Mutating a minibinder against a hemerythrin domain

The target is a hemerythrin HHE cation binding domain protein from Burkholderiales, possibly one domain of a longer chain.

Target sequence: MDIERFKQQHVQILQIIHRMRQLAAAGVAENASGLAREIRLMKSKVALHLSIENDILYPRLEKQADAQVARLAREYQEEMKTLASGFGHFVERWGAESAVGGDPEGFRRDCNTVLKALHRRIQRENTEFYPQVEAL

The site is mostly helical. The target's F6, L48, I52 and I56 form a hydrophobic stretch, bordered by polar Q9, S44 and S51 and basic R5, R37, R40, K45 and R60. The binder has 67 residues and presents two helices to it.

Starting binder: QKEDDFDEEMFEALFRIAINLIQRLSDAAEKLEKNGGNEEFEEEFYNLIGALEELLEYFEEFEKWLV

This is the structural model for those sequences.
Amino acid sequence: MDIERFKQQHVQILQIIHRMRQLAAAGVAENASGLAREIRLMKSKVALHLSIENDILYPRLEKQADAQVARLAREYQEEMKTLASGFGHFVERWGAESAVGGDPEGFRRDCNTVLKALHRRIQRENTEFYPQVEAL
Amino acid sequence: QKEDDFDEEMFEALFRIAINLIQRLSDAAEKLEKNGGNEEFEEEFYNLIGALEELLEYFEEFEKWLV
């Protein structure tokens, strides 16, 4: 299975994460409009990425991979449920400029948590999971 | 290449994802029509267009089988 498109989607999500970190560092209240816009873009990118992984990648690995890779895929799927739920709540709470501007400190805390979780997950997929998929 | 088999399961999954995305595009277009000039609804619509364009790139891997 060619995973280069999965990695390209990761690059796009990481670019959004980078821009959000820069906007927040420059000032959440001053950049509330830009932050909300990036959140809505990230919602679209993450949703597509998760749909393709959940509907194509993980089912294939559970059927075709050896027991060790299949177990790893199930572990990644379980962790994804928590991440996806947390991300979904984040988008619902902060996807509007007025929400971000109305509580900048709450936004900063939630944003830091969600972006760290997404970044960590992407790195684990790129460095640990995807190499094992490529070896098949 | 020895692995030239058409991946029907991947194609069907991509197609189902596309149908779902098109349904969401239809919903977003309806919101935009009812709320013309709303920048957030307009942006949502175009973000979904971008997602559809990205999804279509996954179908490019099947072009050699469809020609």

All structures and binding effects here, however reasonable they look, are computed and not measured. Each trial mutates the running best and is compared with it.

Trial 1 makes A51Q in the binder's second helix, and predicted affinity falls. Alanine only grazes the target's S44 and L48. With glutamine there is no reliable pose, so contacts cannot explain the loss.

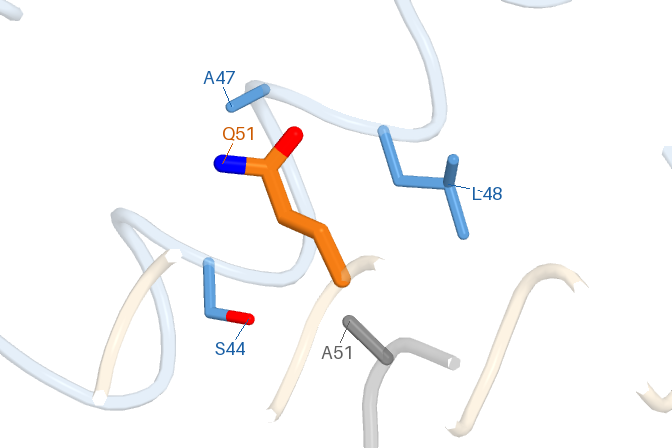
A51Q near target S44, A47 and L48, with the old side chain gray, the new one orange and target residues blue. These views use one predicted model apiece and draw its polar contacts as dashes; only those that persist from model to model count as bonds in the text.

Trial 2, E43H in the second helix, is expected to help and becomes the running best. Glutamate forms salt bridges with target R37 and R40, whereas histidine packs against R37 and hydrogen-bonds to R40. Binder E40 also loses its bridge to target R40, so the contacts offer no obvious reason for the gain.

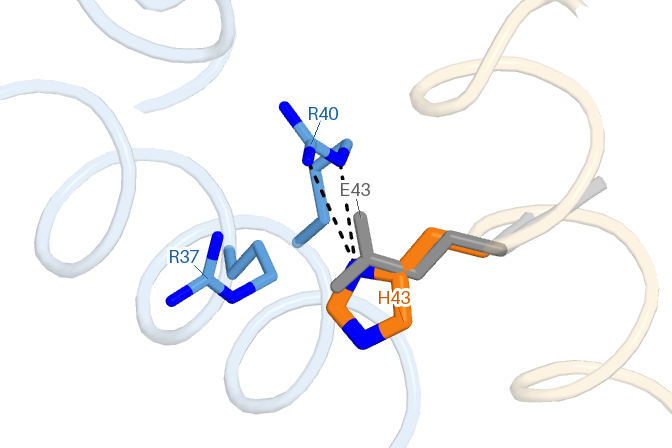
E43H beside target R37 and R40.

Trial 3 combines L14Y, E40K, L55Y and E60K, and predicted affinity falls sharply. Binder Y14 keeps leucine's contact with target I56, but K40 and Y55 barely reach target R40 and L48, and K60 loses the salt bridge to target R5. Lysines facing arginines are plausibly unfavorable, though no mutation is isolated.

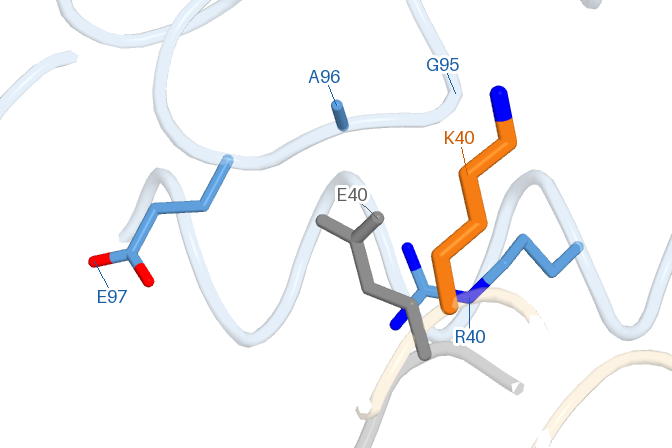
E40K with target R40, G95, A96 and E97.

With I17V, R24W, E40M and E57K in trial 4, the design is less likely to bind, by the model. In the first helix, valine trades target I52 for D55, and tryptophan packs on target A47. In the second, methionine still lies against target R40, while lysine gives up the salt bridge to target R5. Lost charge pairing or reduced hydrophobic cover could each contribute.

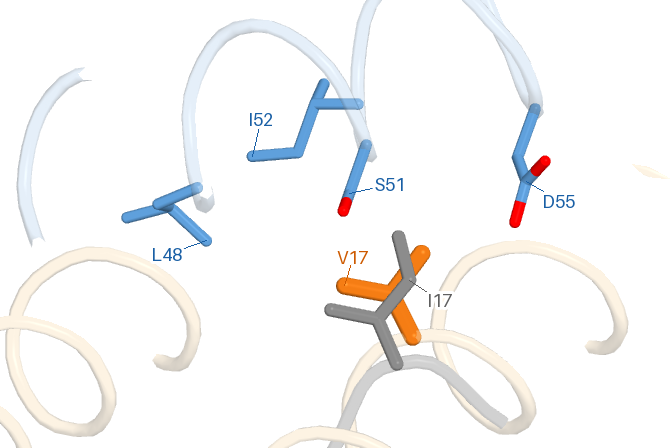
I17V among target L48, S51, I52 and D55.

Trial 5 brings L21I, E40H, Y58H and E60L, which together are expected to hurt badly. No dependable pose emerges. In the running best, binder Y58 packs against target R5, Q9 and I52, and binder E60 pairs with R5. Disturbing both may be costly, but the other mutations cannot be cleared.

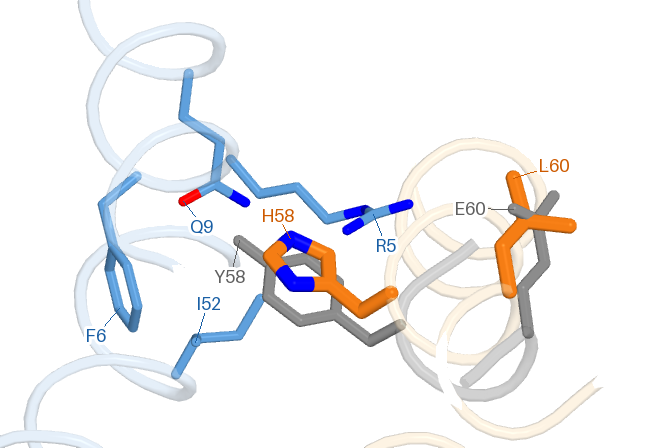
Y58H and E60L near target R5, F6, Q9 and I52.

In trial 6, H43F lowers predicted affinity. Phenylalanine packs against target R37 and R40 but cannot make histidine's hydrogen bond to R40. This suggests that the arginines prefer a polar partner to a purely hydrophobic ring.

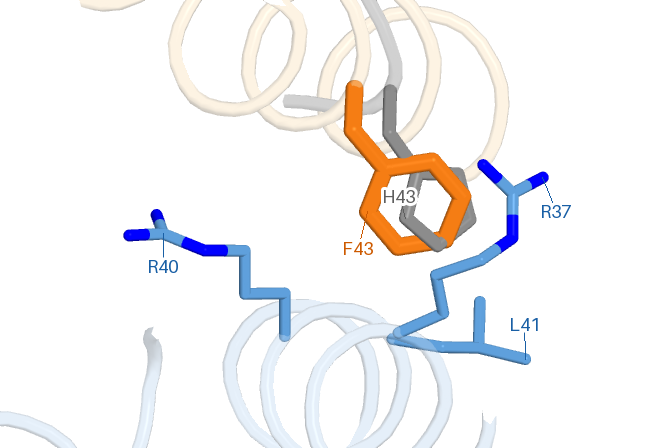
H43F beside target R37, R40 and L41.

Trial 7 makes L14Y alone, and the design is far less likely to bind, by the model. This first-helix leucine rests on target I56, while the tyrosine variant cannot be placed with confidence. The larger ring may fit poorly among its present neighbors.

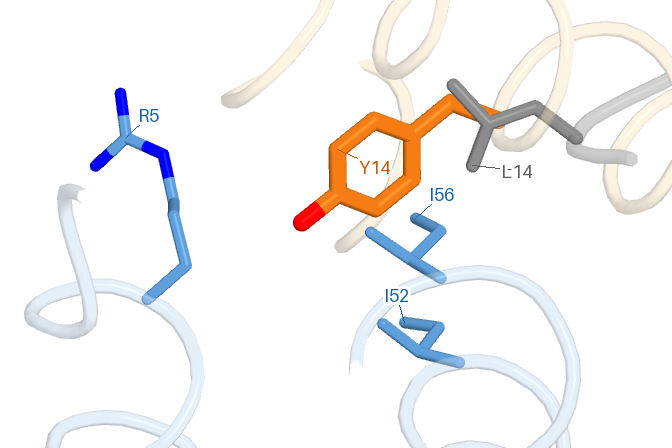
L14Y near target R5, I52 and I56.

Trial 8 is A51L, and predicted affinity drops steeply. Alanine's light touch on target S44 and L48 gives way to an uncertain pose. As with glutamine, enlarging this side chain alone is unfavorable, with no contacts to show why.

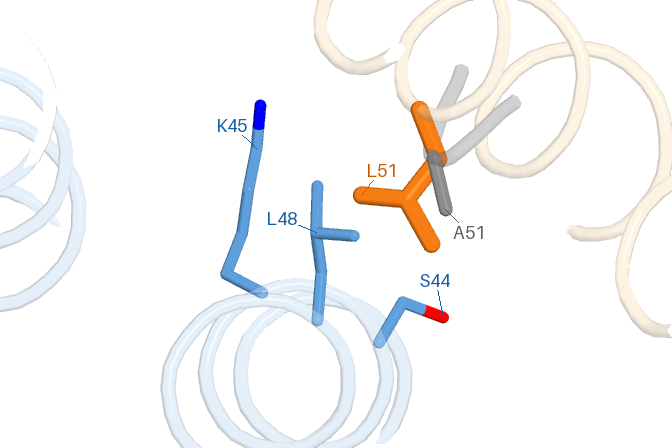
A51L near target S44, K45 and L48.

Trial 9, F6Q in the binder's first helix, raises predicted affinity and is carried forward. The phenylalanine has no stable target contact, but glutamine packs against target K63 and Q64 and hydrogen-bonds to Q64. An amide probably suits this polar edge better. Binder M10 also gains packing on target R60, and binder L55 shifts from target L48 to I52.

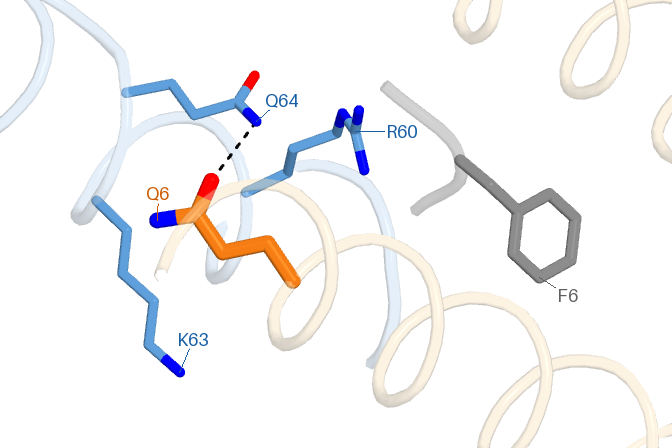
F6Q with target R60, K63 and Q64, the old binder laid onto the new pose.

F62A, in trial 10, is expected to hurt greatly. This second-helix phenylalanine packs against target F6, I52 and I56, and alanine holds none of them. Binder L55 and E61 also lose their packing on target I52 and I3. The ring appears to anchor the binder on the hydrophobic stretch.

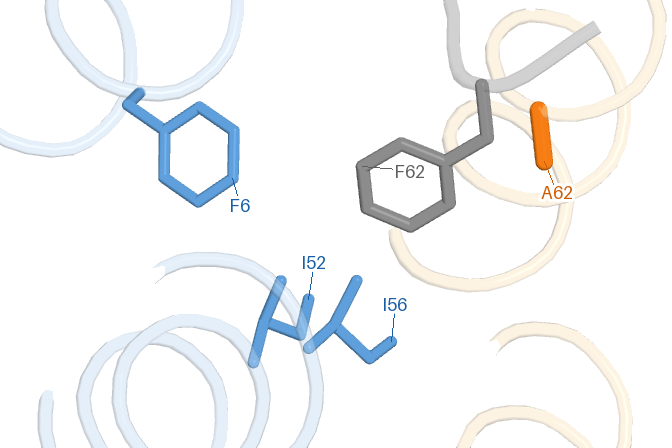
F62A opposite target F6, I52 and I56.

Trial 11 joins L14Y, H43D, A51Q and E57G. The result is more likely to bind, by the model, and becomes the running best. Binder D43 forms salt bridges with target R37 and R40. Binder Q51 hydrogen-bonds to the side chain and backbone of target S44 and packs on L48, while binder Y14 lies on target I56. Glycine gives up the salt bridge to target R5 but hydrogen-bonds to it through the backbone.

L14Y and A51Q are each unfavorable alone in earlier designs, so their effects seem to depend on the surrounding sequence. None of these mutations can take the credit individually.

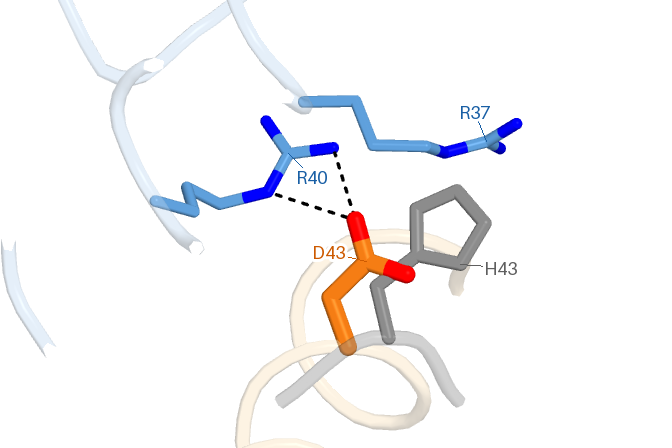
H43D beside target R37 and R40.

Trial 12 makes E44N in the second helix, and predicted affinity is about unchanged. Neither side chain holds a target contact, which fits the neutral result, although binder Y58 loses its hydrogen bond to target Q9. The running best stays.

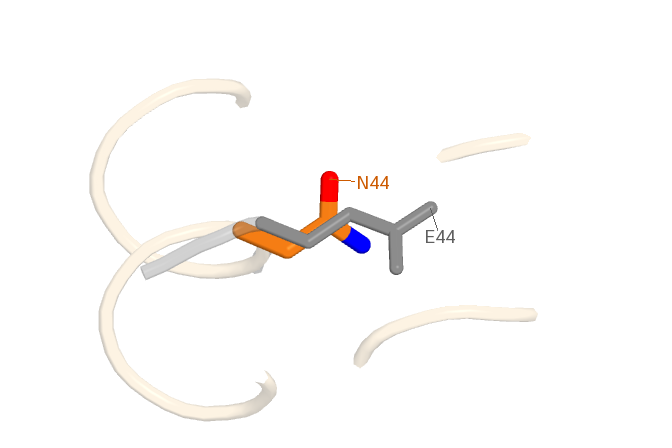
E44N, with no target residue close enough to draw.

Trial 13 pairs E39Q with Y58F, which is expected to help, and both are kept. In the second helix, glutamine retains packing on target R37 without the salt bridge. Phenylalanine keeps tyrosine's packing on target R5, F6, Q9 and I52 without the hydrogen bond to Q9, and binder L55 regains target I52. The ring may matter more than its hydroxyl, though the mutations are not separated.

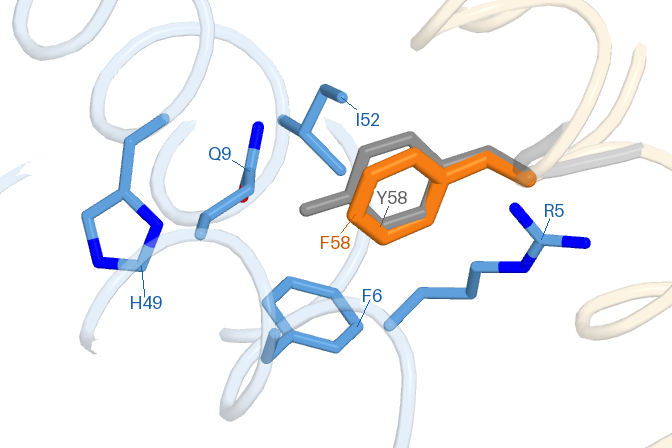
Y58F among target R5, F6, Q9, H49 and I52.

Trial 14, K2L at the start of the first helix, is expected to make little difference and is not kept. Neither lysine nor leucine engages the target steadily. Binder E60 loses its bridge to target R5 without evident cost.

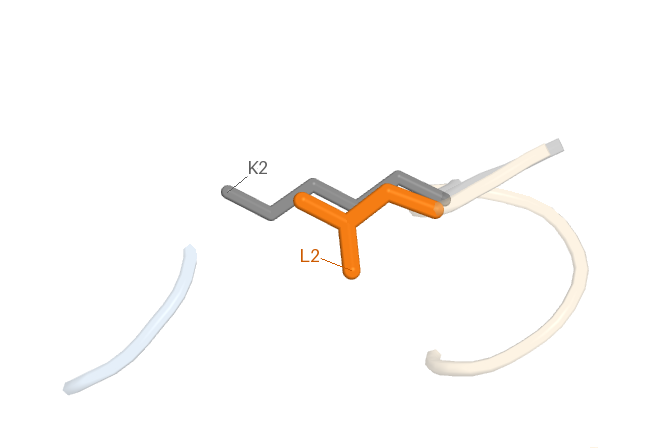
K2L, with no target residue near enough to show.

With M10E and W65E in trial 15, predicted affinity falls. Both glutamates form salt bridges with target R60, while binder D7 loses its own. Binder E10 still touches target I56, but the end of the second helix loses tryptophan's packing on target M1, F6, I56, L57 and R60. New charge pairs seem a poor exchange for that broad surface.

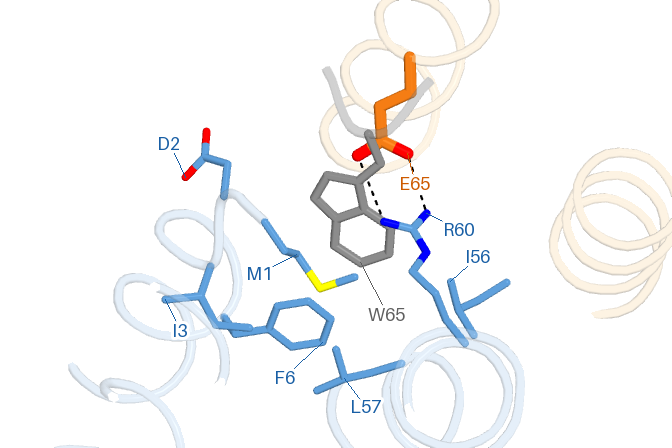
W65E with target M1, D2, I3, F6, I56, L57 and R60.

Trial 16 repeats E44N on the current running best, and predicted affinity again holds about level. The position still makes no lasting target contact. Binder E40 gains a bridge to target R40 and binder Q51 a hydrogen bond to the target's S44 backbone, but the mutation is not adopted.

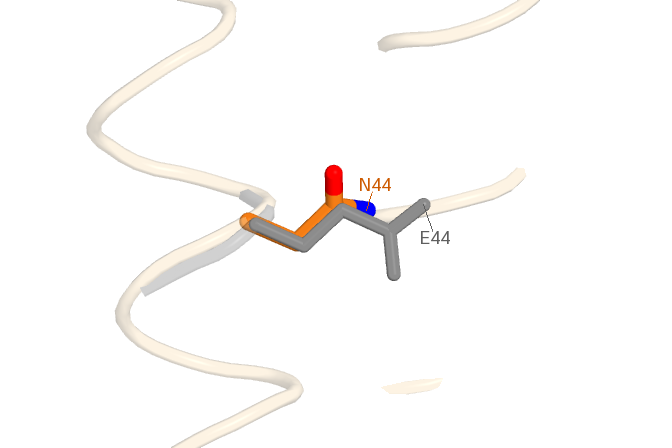
E44N, with no target residue within drawing range.

Trial 17 combines D7E, E40I, N47I and F58L, leaving the design much less likely to bind, by the model. Binder E7 misses aspartate's bridge to target R60, and binder I40 scarcely reaches target R40. Binder I47 keeps target L41 but loses asparagine's hydrogen bonds with target R40 and S44, and binder L58 no longer packs on target Q9. These losses plausibly add up.

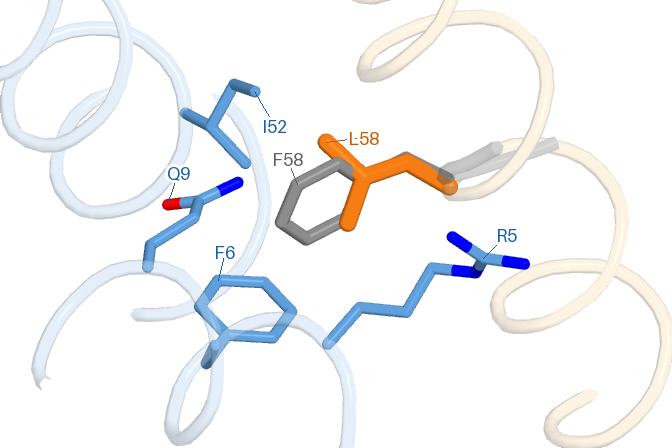
F58L near target R5, F6, Q9 and I52.

The overall best is the design from trial 13, carrying F6Q, L14Y, E39Q, E43D, A51Q, E57G and Y58F. Its modelled interface is confident, and its predicted affinity is far above that of the start.

Final binder: QKEDDQDEEMFEAYFRIAINLIQRLSDAAEKLEKNGGNQEFEDEFYNLIGQLEELLGFFEEFEKWLV

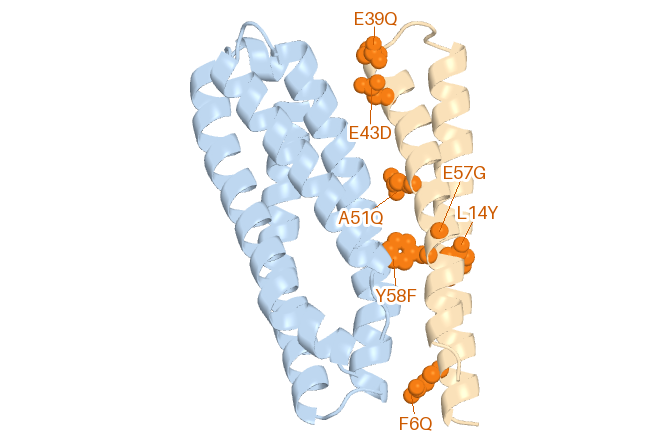
The final complex, with the target pale blue, the binder pale orange and side chains that differ from the start as orange spheres.

The predictions favor large hydrophobic side chains over the target's F6, I52 and I56. Binder F62 has the clearest support, joined by F58 and W65, with M10, I17 and L55 filling in around them. The borders favor polar partners: glutamine at binder position 6 for target Q64, aspartate or histidine at binder 43 for target R37 and R40, and binder N47 for target R40 and S44. Binder D7, E54 and E60 pair with target R60, K45 and R5, though extra salt bridges do not reliably improve the prediction.

The predictions argue against shrinking binder F62 or putting phenylalanine at binder 43. Less directly, they discourage trading binder W65 for a charge or facing the target's arginines with lysines. Larger residues at binder 14 and 51 are unfavorable as lone mutations and appear in an improved design only together, alongside D43 and G57.